# Reading an antibody interface, one replacement at a time

The target is the DUF982 domain-containing protein from Phyllobacterium.

Target sequence: MRDLPFPYVTIETEQLGGTRNISSVEEAADFLEMYWPIKKGEKFVEAKQACIEALEGKIMCTAARSAFIEAAKEADIYVAEKRL

Starting antibody, heavy and light variable chains, each numbered sequentially from its first residue: VH: QVQLVQSGAEVKKPGASVKVSCKASGYRSILYIIHWVRQAPGQGLEWMGTILPLRGPTNYAQKFQGRVSMTRDTSTSTVYMELSSLRYEDTAVYYCARQDSIIYDGGKLLLPEAILYWGQGTLVTVSS VL: QSVLTQPASVSGSPGQSITISCTGTSSDVEIIDYVSWYQQHPGKAPKLMIYEVSKRRSGVSSRFSGSKSGNTASLTISGLQAEDEADYYCFSLLSPSRYVFGGGTKLTVL

The two are predicted to dock like this:
Amino acid sequence: MRDLPFPYVTIETEQLGGTRNISSVEEAADFLEMYWPIKKGEKFVEAKQACIEALEGKIMCTAARSAFIEAAKEADIYVAEKRL
Amino acid sequence: QVQLVQSGAEVKKPGASVKVSCKASGYRSILYIIHWVRQAPGQGLEWMGTILPLRGPTNYAQKFQGRVSMTRDTSTSTVYMELSSLRYEDTAVYYCARQDSIIYDGGKLLLPEAILYWGQGTLVTVSS
Amino acid sequence: QSVLTQPASVSGSPGQSITISCTGTSSDVEIIDYVSWYQQHPGKAPKLMIYEVSKRRSGVSSRFSGSKSGNTASLTISGLQAEDEADYYCFSLLSPSRYVFGGGTKLTVL
């Protein structure tokens, strides 16, 4: 299995203690499934869909990254991102 | 059609370990959760934990922490549950069960925190 | 015991309606918002009937419906039939990536 990399996004997480850099679509997808603080919200739904579509080759991994950033902001866990 | 096929029944002695396999066929989705659920004779369903086969992270029920290990082999579309230090009360049917991350129902995108597909179950008997 | 409490058994006659409850034990937790319901006949794996509280799985009879009120989710079976005799479980997200089943309810059709 080959990762779909993107420039990192830094988020907060209680379950992992502190902050974490997410730098692939696969990491983002696992994080949305396993560590997301509240599994609801419009941007959360859009991020899961975007990750699936990127994994299926239907959209660019940077599009999934953008959706993930918006979900992180919605959940109030966004910290920072590596500039493109 | 997703189909989950589990390994056959096992008889184990107390203190041993058991490893149950769960192989998916008809599988097309990339993002899903595998639950492991057990049911002792005459008892209810008991959630044991999850594995996300994409990268393999796991989360275990506190009761099984330290005794359970869930792994996957992506090349064969197979997940495994291993339970160690077996006791008589671990006698149960063990199910693998699949939750899709997102489904479409009537044109709507839904997040069903729900199990869509179940394996046939694997009876594990612990006896001396 | 389980965070989700179900009655141990319920019964009804053919043609009647019955309701099975699933009550969270933590008053401020939104555990009920994620409830799904499973039917299990003896010797068989469970089968998903209702998800997201009230949404019916494709192929499930319209006699099955789900609802919630306060900290309680309910499964209602109308037009009760002999084949509805089974065990019923509620299941929900307890916290991120942690799940729980209710204790189960045996439905008897008299």

Every structure and every binding effect described here comes from computation; none has been measured in a laboratory.

## Heavy CDR-H2 and light CDR-L3

What happens when the heavy chain takes a P to T replacement at position 57, in CDR-H2? The model gives a large predicted gain, so T57 is carried forward into the parent sequence. The old P57 rests against the target's D30 and M34. T57 keeps both neighbors, reaches Y35 as well, and adds a hydrogen bond to D30. Nearby, heavy R55 gives up its salt bridge with D30 and comes close to the target's R20, a like charge. A likely reason for the gain is that T offers D30 a polar partner, which P's side chain cannot do.

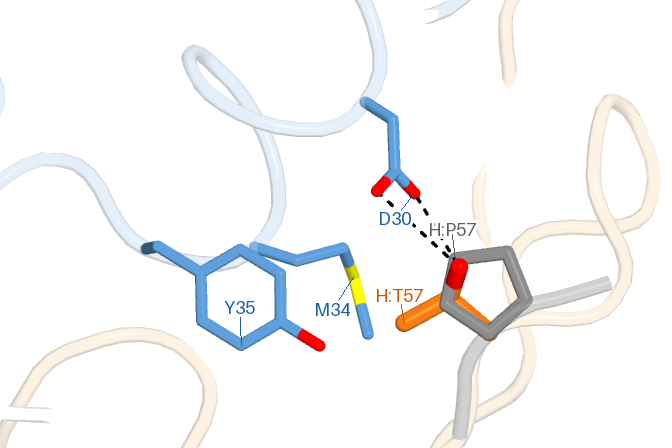
Heavy P57 (gray) replaced by T (orange), with the target's D30, M34 and Y35 in blue. In every panel, a dashed line is a polar contact in that particular model; some don't hold up in repeat predictions, and the text doesn't count them.

Can the light chain use a large aromatic ring in CDR-L3, through S to F at position 97? This is a poorer predicted binder, and S97 stays. In the parent sequence, S97 hydrogen-bonds to the backbone of the target's E33 and M34. F97 loses those bonds and lies against Q15, M34 and Y35 instead. The change also brings light P96 against P37 and gives light Y99 a hydrogen bond to K39, yet the prediction still falls. Perhaps the lost polar contacts matter more than the added surface, since F has no polar group on its side chain.

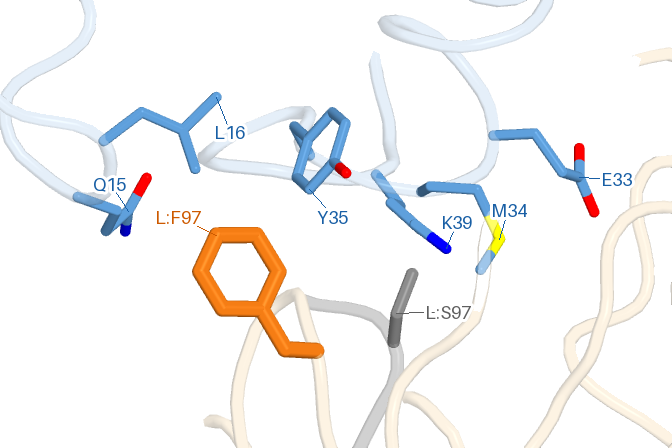
Light S97 replaced by F, with the target's Q15, L16, E33, M34, Y35 and K39.

## Heavy CDR-H1 and light CDR-L1

Does the shape of a greasy side chain matter in CDR-H1, where the next step makes an I to L replacement at heavy position 33? Yes, by the model: predicted binding is stronger, and L33 joins the parent sequence. I33 has only slight contact with the target's E33 and M34, while L33 settles against E33. Heavy L54 also gains contact with L55. There are losses too: heavy L31 leaves E33, T57 leaves Y35, and light S97 drops its hydrogen bond to the backbone of E33. I and L are the same size and equally nonpolar, so the differently branched L may simply fit better here.

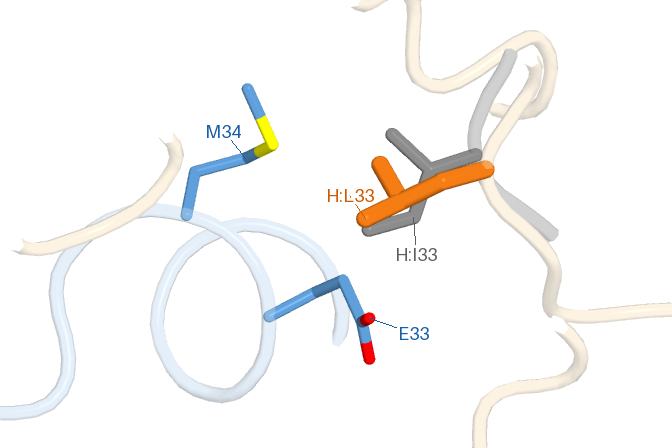
Heavy I33 replaced by L, with the target's E33 and M34.

What if two positions change together, Y to P at heavy position 27 in CDR-H1 and Y to R at light position 34 in CDR-L1? The pair is less likely to bind, by the model, and neither replacement is kept. Heavy position 27 has no steady contact with the target before or after. Light Y34 lies against the target's K39; R34 hydrogen-bonds to that residue's backbone instead. Meanwhile heavy I30 loses I52 and L55, and heavy L31 loses A29. Bringing a positive R near the positive K39 may be unfavorable, but the step cannot separate that from the effect of P27.

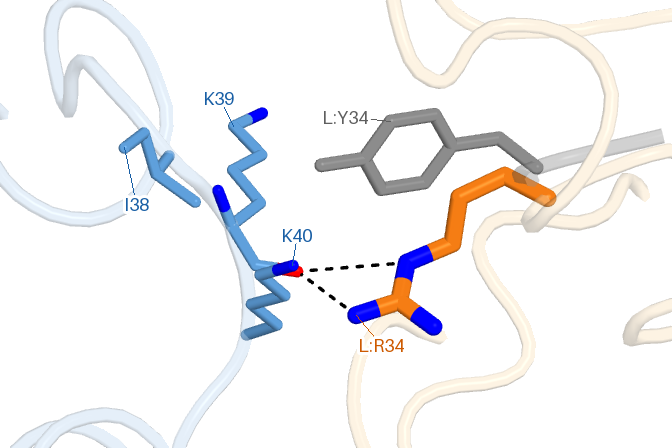
Light Y34 replaced by R, with the target's I38, K39 and K40.

How does heavy position 33 respond to L to P, again in CDR-H1? The result is a large predicted loss, and L33 stays. In the parent sequence L33 sits against the target's E33; P33 has no steady contact with the target, and the whole antibody is modelled in a different pose. P is more rigid than L, which may disturb the loop. With the pose itself altered, the loss cannot be pinned on one missing contact.

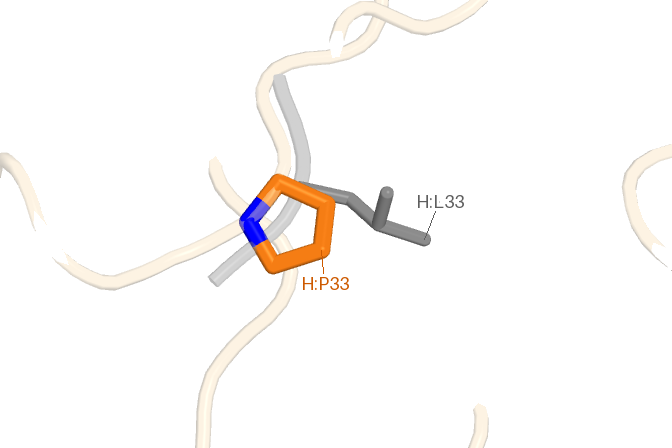
Heavy L33 replaced by P, with the old binder laid onto the new pose; no target residue is close enough to be drawn.

Do gentler replacements at the earlier pair of positions, Y to L at heavy 27 and Y to F at light 34, behave differently? Predicted binding is essentially unchanged, so the parent sequence stands. L27 has no steady target contact, just like Y27. F34 still rests against the target's K39, as Y34 does. Contact with E33 passes from heavy L33 to heavy L31. F keeps the aromatic ring and adds no charge, which may be why the swap is tolerated.

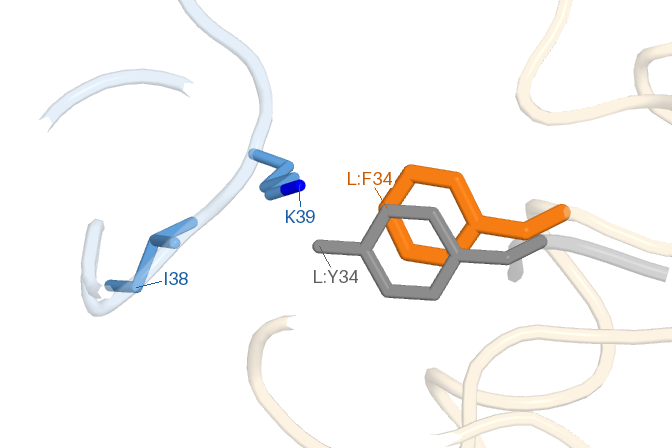
Light Y34 replaced by F, with the target's I38 and K39.

## Heavy CDR-H3, with CDR-H2 and light CDR-L1

Is a greasy residue needed at heavy position 102, in CDR-H3, or will I to T do? The model sees no real difference, and I102 is retained. I102 touches the target's K48, Q49 and I52, whereas the smaller T102 keeps only I52. The contacts alone would suggest a loss, so they do not explain this result.

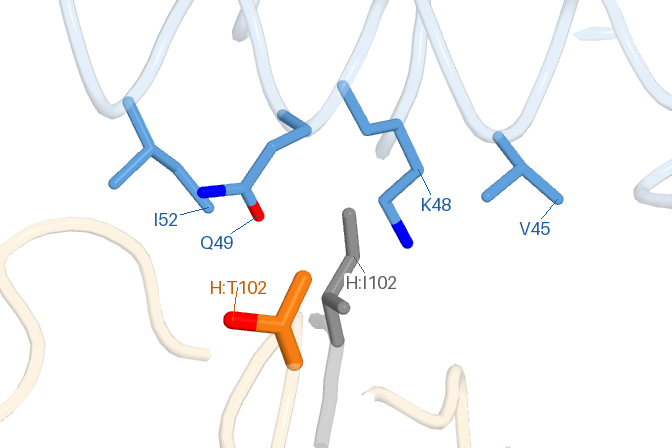
Heavy I102 replaced by T, with the target's V45, K48, Q49 and I52.

Would a bigger ring help in CDR-H2, with L to F at heavy position 52? Expected affinity stays level, and L52 remains. L52 already lies against the target's D30, E33 and M34. F52 holds all three and adds A29, while heavy L31 gains L55 and T57 gains Y35. More contact does not bring a better prediction here; both nonpolar side chains seem to suit the site.

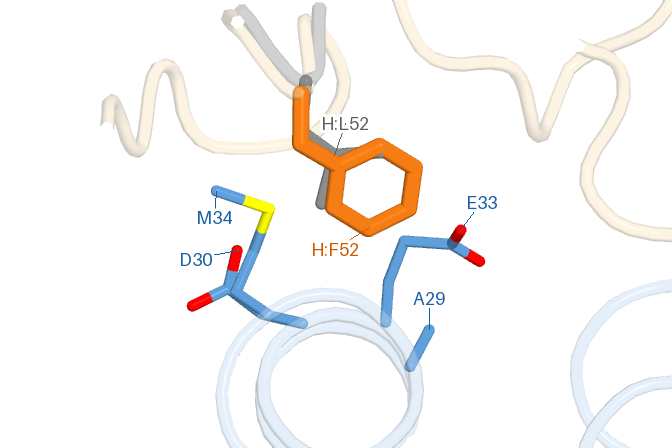
Heavy L52 replaced by F, with the target's A29, D30, E33 and M34.

What does a flexible, similarly sized side chain do at heavy position 111 in CDR-H3, where L becomes M? The two are predicted to bind about equally, and L111 is kept. Both rest against the target's F44, V45 and K48. With size, polarity and contacts so alike, a level outcome is unsurprising.

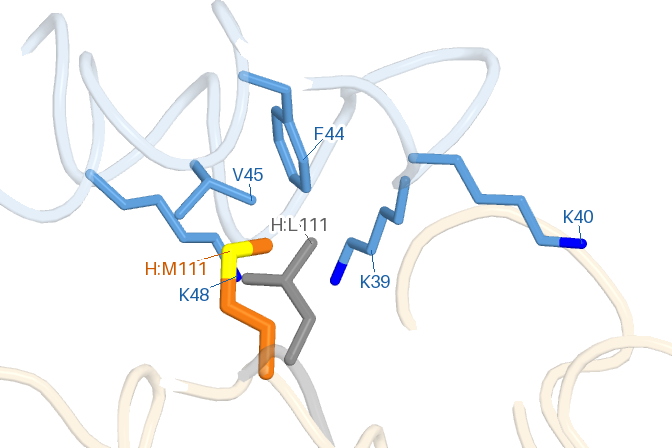
Heavy L111 replaced by M, with the target's K39, K40, F44, V45 and K48.

Does light position 34, in CDR-L1, need its ring, or can Y become N? Affinity is expected to hold steady, and Y34 stays in the parent sequence. Y34 sits against the target's K39, a contact N34 almost entirely gives up. As in the Y to F step, heavy L31 takes over the contact with E33 from heavy L33. The weakened K39 contact has no visible cost, which suggests that it contributes little by itself.

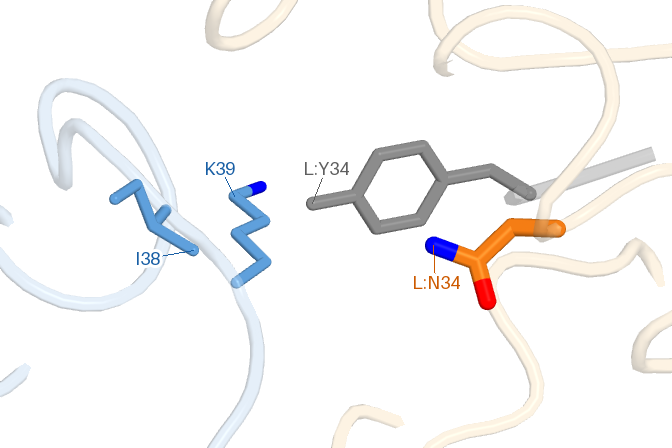
Light Y34 replaced by N, with the target's I38 and K39.

## Heavy CDR-H1, CDR-H3 and CDR-H2

What is left when heavy position 31, in CDR-H1, goes from L to G? The replacement is expected to reduce affinity greatly, and L31 stays. L31 lies against the target's A29 and I52; G31 keeps only a trace of contact with I52. Heavy I30 also loses I52, and heavy S101 loses a hydrogen bond to K48. G has no side chain to cover this nonpolar patch, a plausible source of the loss.

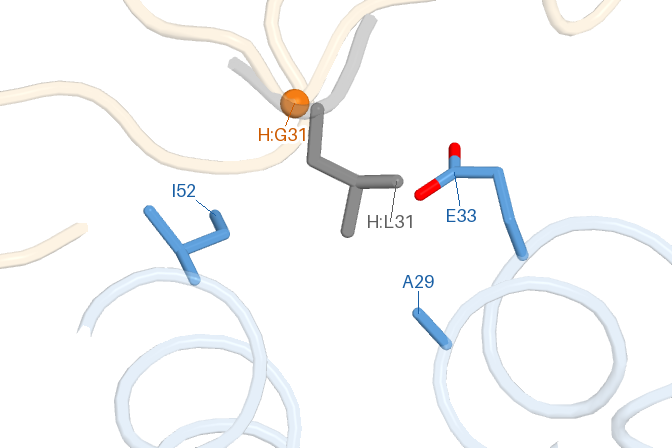
Heavy L31 replaced by G, with the target's A29, E33 and I52.

Can heavy position 111 in CDR-H3 hold an aromatic residue, through L to Y? It can, with no predicted change, though L111 remains in the parent sequence. L111 touches the target's F44, V45 and K48, while Y111 keeps only V45. As at position 102, fewer contacts do not mean a weaker prediction, and the contacts do not say why.

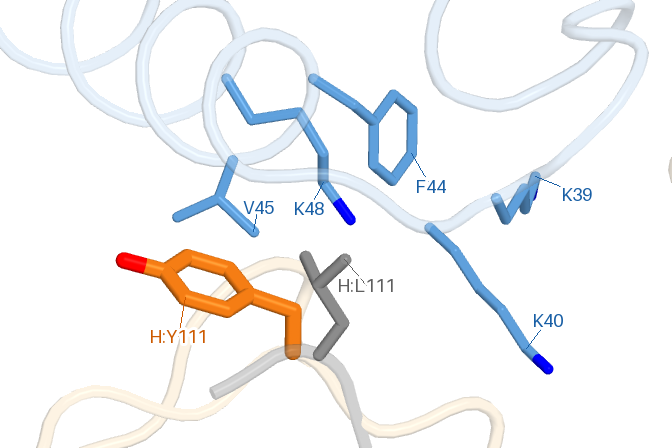
Heavy L111 replaced by Y, with the target's K39, K40, F44, V45 and K48.

Back in CDR-H2, what if heavy T57 becomes I? Predicted binding is weaker, and T57 stays. T57 hydrogen-bonds to the target's D30 and rests against M34. I57 still lies against both residues but has no polar group to bond with D30. Heavy R55 shifts its salt bridge from D3 to D30, and E33 passes from heavy L33 to heavy L31. The lost hydrogen bond is a reasonable explanation, consistent with the earlier P to T result.

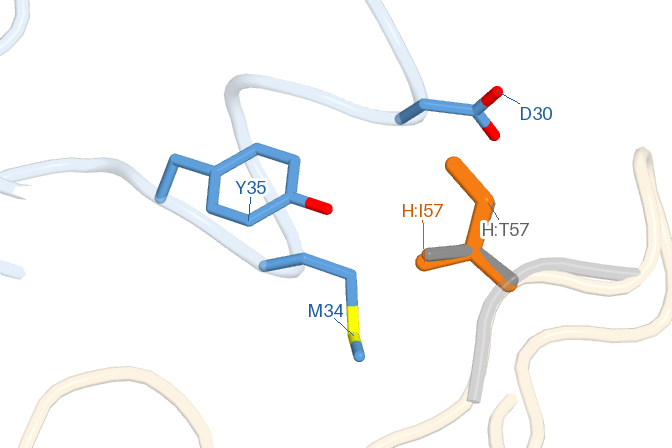
Heavy T57 replaced by I, with the target's D30, M34 and Y35.

What do two N residues do together, R to N at heavy position 28 in CDR-H1 and L to N at heavy position 111 in CDR-H3? The pair is a better predicted binder, and both replacements enter the parent sequence. Position 28 has no steady target contact before or after. At position 111, L's contacts with the target's F44 and V45 disappear, while N111 stays against K48, hydrogen-bonds to it, and also bonds to the backbone of K39. Heavy I102 exchanges Q49 for V45, and heavy R55 loses E27. N's polar side chain may suit this lysine-rich edge, but R28N is never tested alone, so the credit stays shared.

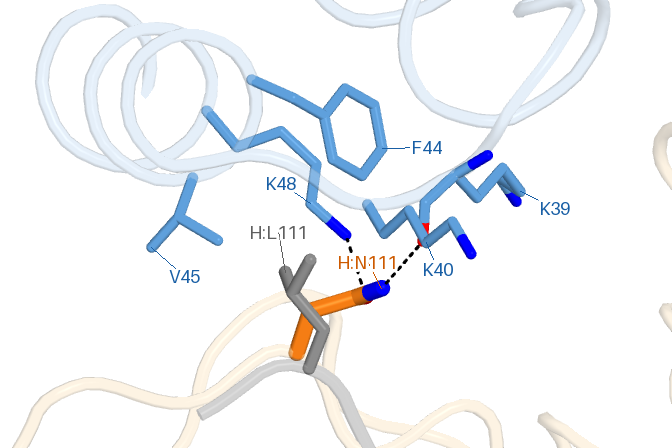
Heavy L111 replaced by N, with the target's K39, K40, F44, V45 and K48.

## Light CDR-L3, heavy CDR-H2 and light CDR-L1

Does a larger, polar ring improve light position 93, in CDR-L3, when L becomes Y? No: the model predicts a loss, and L93 stays. L93 rests against the target's K39; Y93 does too, and adds a hydrogen bond to the backbone of W36. Elsewhere, heavy L33 and N59 gain M34 and heavy R55 gains E27, but light P96 loses Y35 and light S97 loses its packing against M34. The bulkier Y may crowd its own loop, costing these neighbors their places.

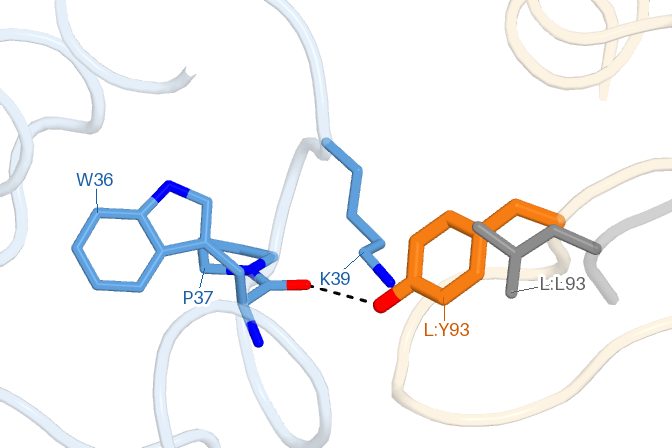
Light L93 replaced by Y, with the target's W36, P37 and K39.

What if a positive charge enters CDR-H2, with L to R at heavy position 54, alongside Y to L at light position 34 in CDR-L1? Together they bring a large predicted loss, and neither is kept. R54 holds L54's contacts with the target's E26 and L55 and adds a salt bridge with D30, which heavy R55 now also engages. L34 still touches K39 but loses Y34's hydrogen bond to its backbone. Heavy I30 loses L55, and heavy L31 trades A29 and I52 for L55 and E56. The new salt bridges do not rescue the pair, and the step cannot say which replacement does the harm.

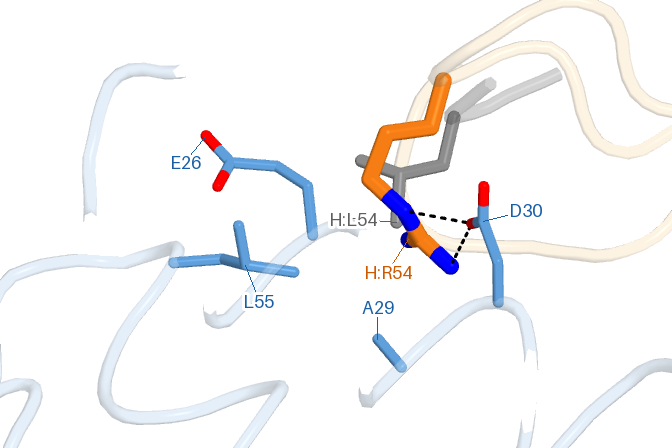
Heavy L54 replaced by R, with the target's E26, A29, D30 and L55.

The best predicted sequence is therefore the parent with heavy N28, L33, T57 and N111, a large predicted gain over the starting antibody.

Final antibody, heavy and light variable chains: VH: QVQLVQSGAEVKKPGASVKVSCKASGYNSILYLIHWVRQAPGQGLEWMGTILPLRGTTNYAQKFQGRVSMTRDTSTSTVYMELSSLRYEDTAVYYCARQDSIIYDGGKLLNPEAILYWGQGTLVTVSS VL: QSVLTQPASVSGSPGQSITISCTGTSSDVEIIDYVSWYQQHPGKAPKLMIYEVSKRRSGVSSRFSGSKSGNTASLTISGLQAEDEADYYCFSLLSPSRYVFGGGTKLTVL

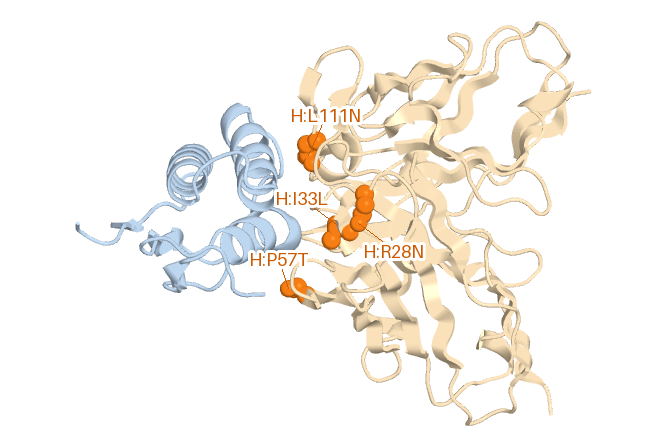
The whole final complex, target pale blue and binder pale orange, with the side chains that differ from the start as orange spheres.

## What this target wants from a binder

The predictions favor a heavy chain that sets nonpolar side chains against the target's helices and places polar ones where they can bond. At heavy 31, L covers A29 and I52, and shrinking it to G is costly. At heavy 33, L is favored over I, and P is to be avoided. Heavy 57 favors a small polar residue, T, that can bond to D30; P and I both fare worse. Heavy 52 accepts L or F.

In CDR-H3, heavy 102 accepts I or T. Heavy 111 tolerates L, M or Y, while N, which bonds near K39 and K48, looks better only in company with N28. On the light chain, the predictions favor small S at 97 over F, and L at 93 over Y. Light 34 is forgiving of Y, F or N; R and L there appear only in losing pairs, so their own effects remain open. The same doubt covers R at heavy 54.

Some contacts in the final model are never tested by replacement: heavy R55 with D3, heavy S101 with E33 and K48, heavy E113 with K39, and light D33 with K40. Their charges and polarity match their partners, so keeping them is sensible, though their value is unproven. The broader lesson is that counting contacts is not enough: several replacements gain contacts without a better prediction, and others lose them without a worse one.